# Recognition of an HxlR-type helix-turn-helix protein by a minibinder

The target is an HTH hxlR-type domain-containing protein from *Duganella lactea*, and the sequence used here may be one domain of it. Its binding site combines hydrophobic helix surfaces with a strand edge and loops, bordered by charged side chains. The binder is a helical miniprotein of 94 residues. All structures and binding outcomes described here come from computation, not measurement.

Target sequence: MARNILSDRLRKLVDAGVLQMQMASDGTSYQEYVLTAQGESLFPVMVALRQWGERHLFAKGERHSVLVDRNTGKAIPQMRPHAVDGAVLPAGRTEVRKVR

Starting binder: SEDEELISQLARIYETNDPQRALIRVFLYALAKRESSDLSDEEFEEKLRSIFEAAIERARENGVDDDLADNAKWIIRIVARPELASALLDAILN

The two are predicted to dock like this:
Amino acid sequence: MARNILSDRLRKLVDAGVLQMQMASDGTSYQEYVLTAQGESLFPVMVALRQWGERHLFAKGERHSVLVDRNTGKAIPQMRPHAVDGAVLPAGRTEVRKVR
Amino acid sequence: SEDEELISQLARIYETNDPQRALIRVFLYALAKRESSDLSDEEFEEKLRSIFEAAIERARENGVDDDLADNAKWIIRIVARPELASALLDAILN
């Protein structure tokens, strides 16, 4: 098997359980990496990253796309953590605790 | 080459019927490419943009929607920043 650094990094993502490897469906010798269910669960993370990038990384007036709700045509609301009562949970109300 | 193989794999990803899942795959491939590269931030952003443009052009030759360039632009901007790319990959791998 031909080895390169990119292939080694993609295999680490397979080992972490977010990708799985299969042979390309077009009959070539290329390996193809597809999502697992765990990988698909990254969708909310992608939305949060997209919203952050759209806010901070584009020049004013720069052309880009927007992610919308298919049913309403409206942009996805800013992703935020919420407390059990539904209120927005600010960072200052959070802390890390060990789980046993 | 590694770049030509990546261009081909990305083009096949862009040809799928599920563009939102396709973008997750593109993001993970871009993170892996960042971690496999020792280029400067500017050199890497330039290279990654060139790779994405080549992949999108190949996908367009096979009838893919014109929206893909704009839809992937945020990925390039995030992944080109090595501190963000490294932190994201570490969170995924650990």

Binder helix 2 lies across the middle of the site, helix 4 meets the region around target L49 and F58, and helices 1 and 5 add flanking contacts. Each mutant is made from, and compared with, the current lead, initially the starting binder.

## The flanks and the central helix

The first mutant combines Q9S and L93W, and the predicted effect is neutral. In helix 1, serine loses the hydrogen bond from binder Q9 to the backbone of target Q31. In helix 5, tryptophan keeps the leucine's contacts with target K12 and L13 and also reaches R9. Either both changes matter little or they offset each other, and neither is retained.

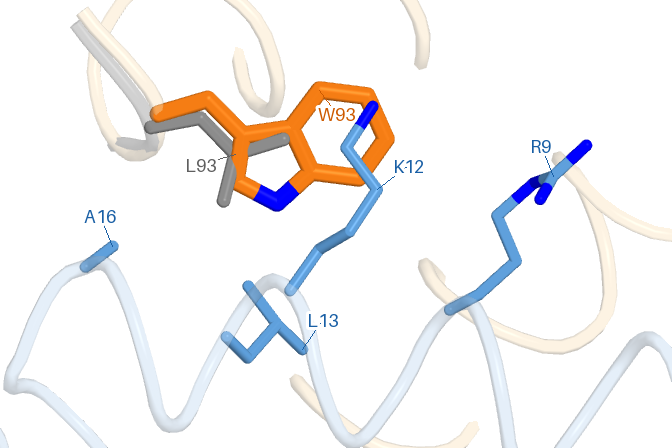
Binder L93W beside target R9, K12, L13 and A16, with the old side chain gray, the new one orange and target residues blue. In every panel, a dashed line is a polar contact in that particular model; the text goes by what most predictions agree on, which may be fewer bonds.

Together, L6R and I24M are strongly disfavored by the calculation. In the current lead, binder L6 in helix 1 touches the target's own L6, while I24 in helix 2 nestles against target L35, L42 and F43. The mutant cannot be placed reliably on the target. A charge at a nonpolar contact could be responsible, as could a more flexible chain in the central patch, but the two cannot be separated.

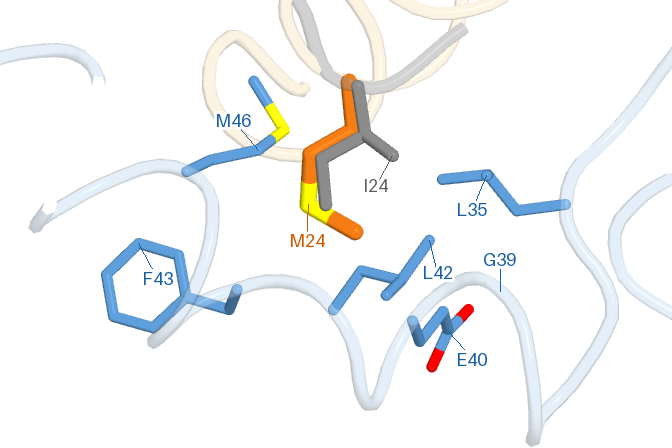
Binder I24M among target L35, L42, F43 and M46.

## Helix 4 and the surface around target L49

I78V is predicted to be harmless, though it brings no gain and is not kept. Isoleucine rests against target L49, whereas the shorter valine only grazes L49, G53 and L57. Close packing at this spot appears to contribute little.

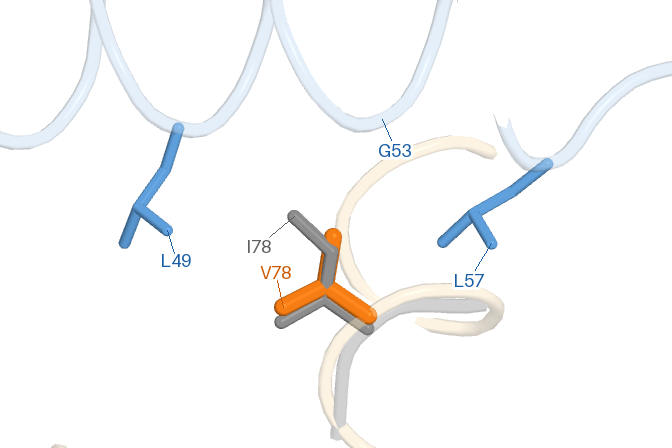
Binder I78V near target L49, G53 and L57.

For W74D, the predicted effect is negative. The tryptophan spans target M46, L49, R50 and F58. Aspartate still touches R50 and F58 and forms a salt bridge with R50, but it gives up M46 and L49 and sits near the like charge of target E54. Lost hydrophobic burial and repulsion probably outweigh both the bridge and the new contacts of binder L23 with target M46 and binder I92 with target L42.

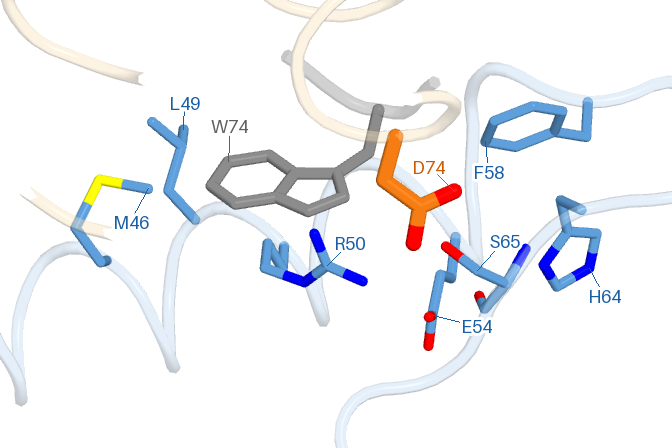
Binder W74D with target M46, L49, R50, E54 and F58.

## The target helix bearing R9 and L13

L89Y, in helix 5, is favored by the calculation and becomes the current lead. Leucine contacts only target L13. Tyrosine preserves that contact, lies along target R9 and hydrogen-bonds to its backbone. Binder E35 also gains a backbone hydrogen bond with R9, and binder I92 reaches L13. A ring tipped with a hydroxyl seems well suited to a nonpolar surface with an accessible backbone group.

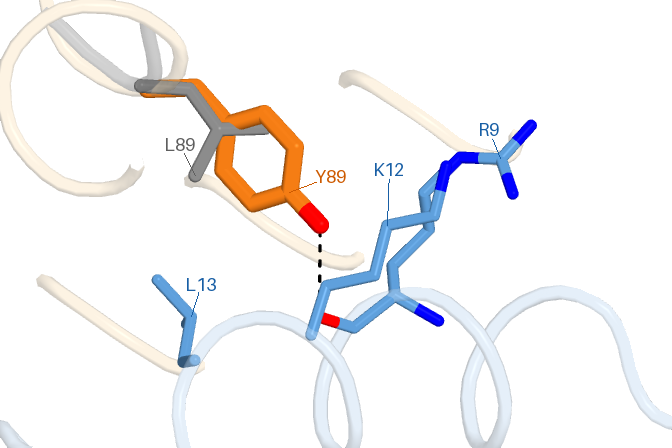
Binder L89Y beside target R9, K12 and L13.

In helix 2, A32Y is predicted to be very harmful. The alanine methyl group fits against target R9 and L10, and with tyrosine in its place no dependable bound arrangement emerges. The ring plausibly needs more room than this close approach allows.

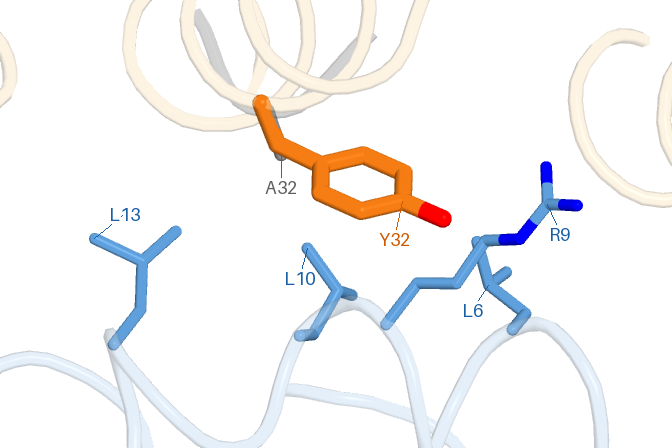
Binder A32Y with target L6, R9, L10 and L13.

A32T, at the same position, has a strongly negative predicted effect. Threonine still meets target R9 and L10, and binder Q20 gains contact with target F43. However, binder R25 loses target V34, and the hydrogen bonds linking binder Y29 to target Y33 and binder E35 to target R9 disappear. Branching so near the backbone may shift the seating of helix 2, and threonine is also a poorer helix former than alanine.

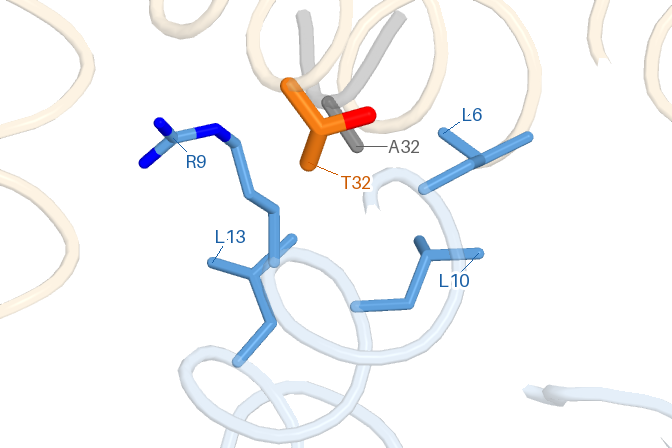
Binder A32T with target L6, R9, L10 and L13.

## Helix 5 beside target W52 and K12

The calculation is indifferent to L84N, so the current lead stands. Leucine lies against target W52, which asparagine hardly reaches, and binder K73 loses its contact and salt bridge with target E62. Neither interaction appears essential.

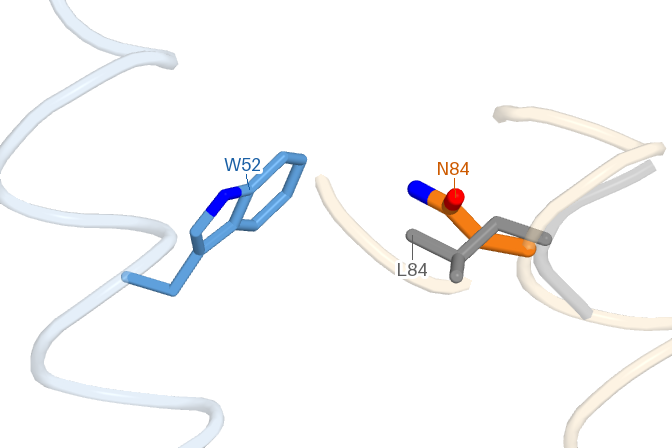
Binder L84N next to target W52.

L93Y is predicted to be harmful. Leucine touches target K12 and L13, but tyrosine keeps only K12. Bulk alone is an unlikely explanation, since tryptophan is tolerated here, albeit alongside Q9S and before L89Y. Tryptophan maintains the L13 contact, which suggests that covering this leucine is what matters.

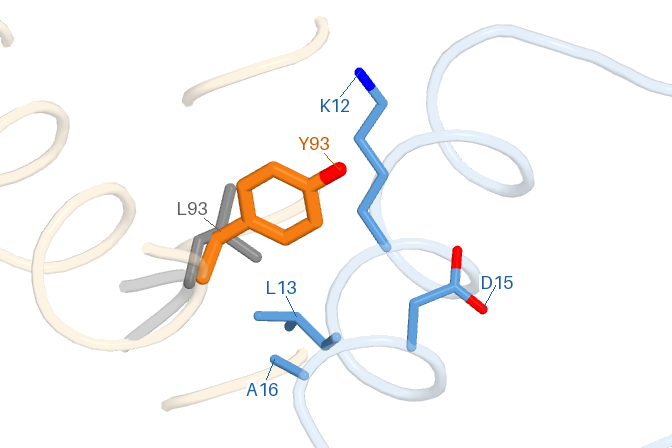
Binder L93Y near target K12, L13, D15 and A16.

## The central patch and its polar border

The predicted effect of L23E is positive, and this mutant, which retains Y89, becomes the current lead. In helix 2, leucine merely brushes target M46, whereas glutamate forms a salt bridge with target R50. Binder N71 gives up its hydrogen bond to R50, binder K73 parts from target E62, and binder D70 gains contact with target H64. Unlike W74D, this substitution pairs with R50 while sacrificing little packing, which may explain the opposite outcome.

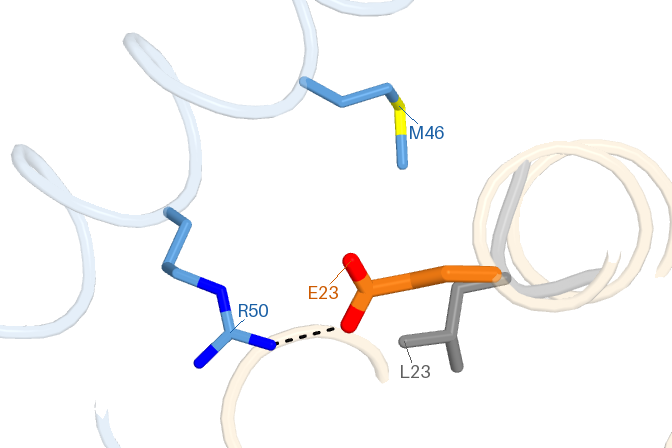
Binder L23E with target M46 and R50.

T16K, in helix 1, is neither favored nor disfavored by the calculation and is not carried forward. Threonine has no stable target partner, while lysine forms a salt bridge with target E32. That glutamate already pairs with binder R25, so another positive charge may add little.

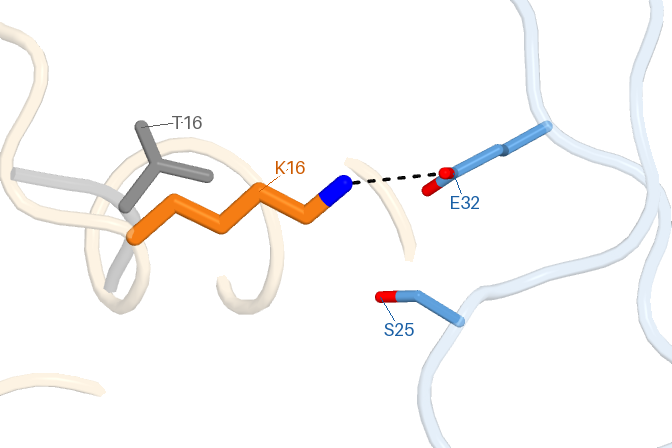
Binder T16K near target S25 and E32.

The combination of F27M and R81K is predicted to be harmless, leaving the current lead unchanged. In helix 2, methionine keeps the phenylalanine's contact with target M46 but not with L49, and binder L28 loses target L42. In the loop after helix 4, lysine touches target L57 as arginine does. Coverage of L49 by binder W74, I78 and L88 may cushion the loss.

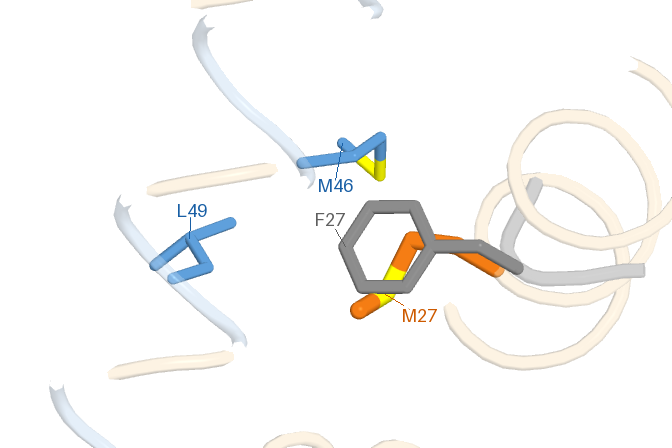
Binder F27M beside target M46 and L49.

Pairing Q20S with K33V, both in helix 2, has a negative predicted effect. Glutamine skims target F43 and R70, and serine skims only F43. Valine sits more closely against target L6 than lysine does. These modest contact changes do not explain the result, and neither substitution can be singled out.

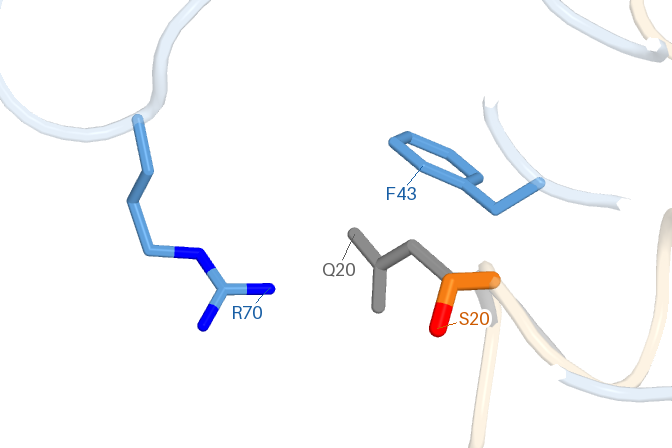
Binder Q20S with target F43 and R70.

R12H together with P82R is predicted to be helpful, and both join the current lead. In helix 1, arginine's contact with target Y30 gives way to a histidine hydrogen bond with target E32, and binder I24 gains contact with target M46. Position 82, in helix 5, has no persistent target contact before or after. The hydrogen bond is a possible cause, but replacing proline could act indirectly through the binder's fold, so the credit belongs to the pair.

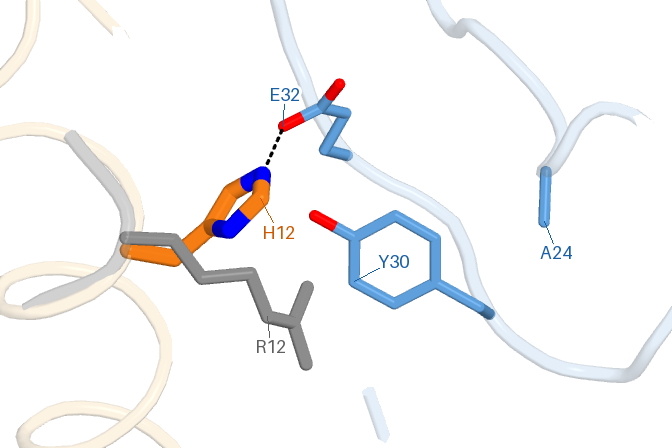
Binder R12H near target A24, Y30 and E32.

## Helix 2 near target L13

The calculation disfavors L28V. Leucine reaches target L13, L19 and L42, while valine retains only L19. Binder R21 also loses its packing against target L35, and binder I24 against target E40 and L42, although binder D70 gains a backbone hydrogen bond to target S65. Valine is probably too short to fill this hydrophobic hollow.

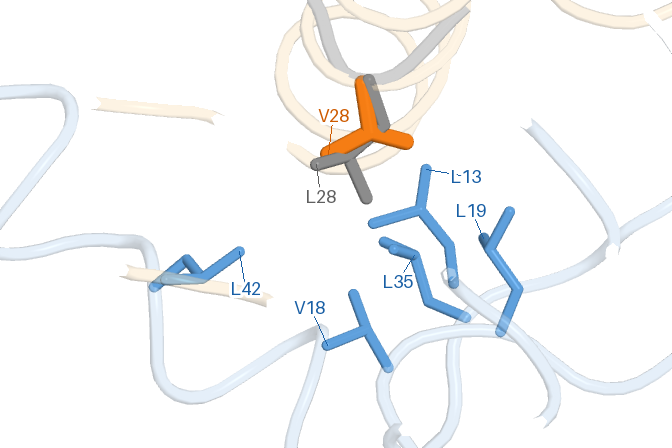
Binder L28V among target L13, V18, L19, L35 and L42.

A32L is predicted to be harmful. Leucine adds target K12 and L13 to alanine's contacts with R9 and L10. Binder E2 gains a salt bridge with target R9, and binder E5 meets target L6. Yet binder L6, I24 and R25 lose target L6, M46 and V34, respectively. Every larger residue tried at position 32 seems to disturb the wider fit. Leucine may cost less than threonine or tyrosine because it suits a helix and can turn its bulk aside.

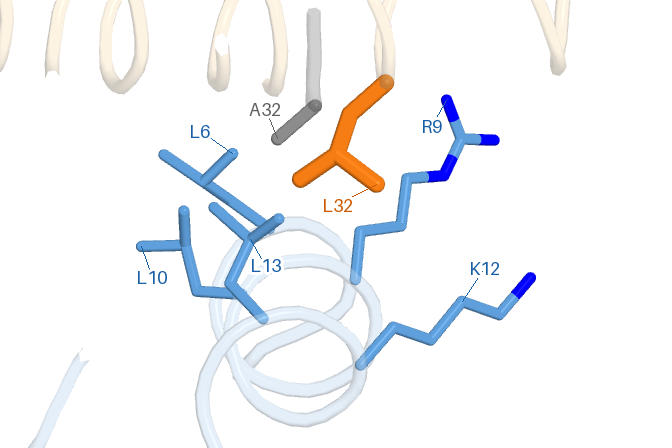
Binder A32L with target R9, L10, K12 and L13.

## The interface as a whole

The best design carries R12H, L23E, P82R and L89Y. The calculation strongly favors it over the starting binder, and its interface is predicted with confidence.

Final binder: SEDEELISQLAHIYETNDPQRAEIRVFLYALAKRESSDLSDEEFEEKLRSIFEAAIERARENGVDDDLADNAKWIIRIVARRELASALYDAILN

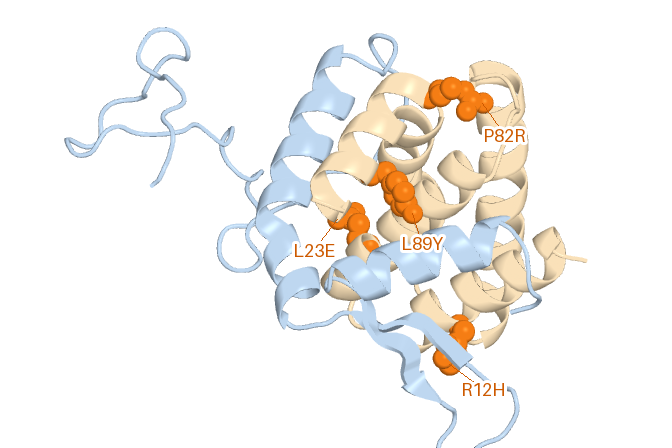
The whole final complex, with the target pale blue, the binder pale orange and side chains that differ from the start as orange spheres.

The predictions favor a hydrophobic center built on binder L28, long enough to reach target L13, L19 and L42, and W74, broad enough to span target M46, L49 and F58. Binder I24 sits between them in the modelled interface, though it is never varied alone. Alanine is preferred at position 32, apparently letting binder R25 and Y29 settle against the target strand.

Around this center, the predictions favor polar groups that cost little packing: tyrosine at binder position 89 for the backbone of target R9, and glutamate at 23 for target R50. Binder H12 and R82 are supported only as a pair, while positions 27, 78, 81 and 84 tolerate the substitutions tried. The calculations argue against enlarging binder A32, shortening L28, trading the W74 ring for a charge, or drawing position 93 away from target L13. An added salt bridge or contact does not by itself improve predicted binding.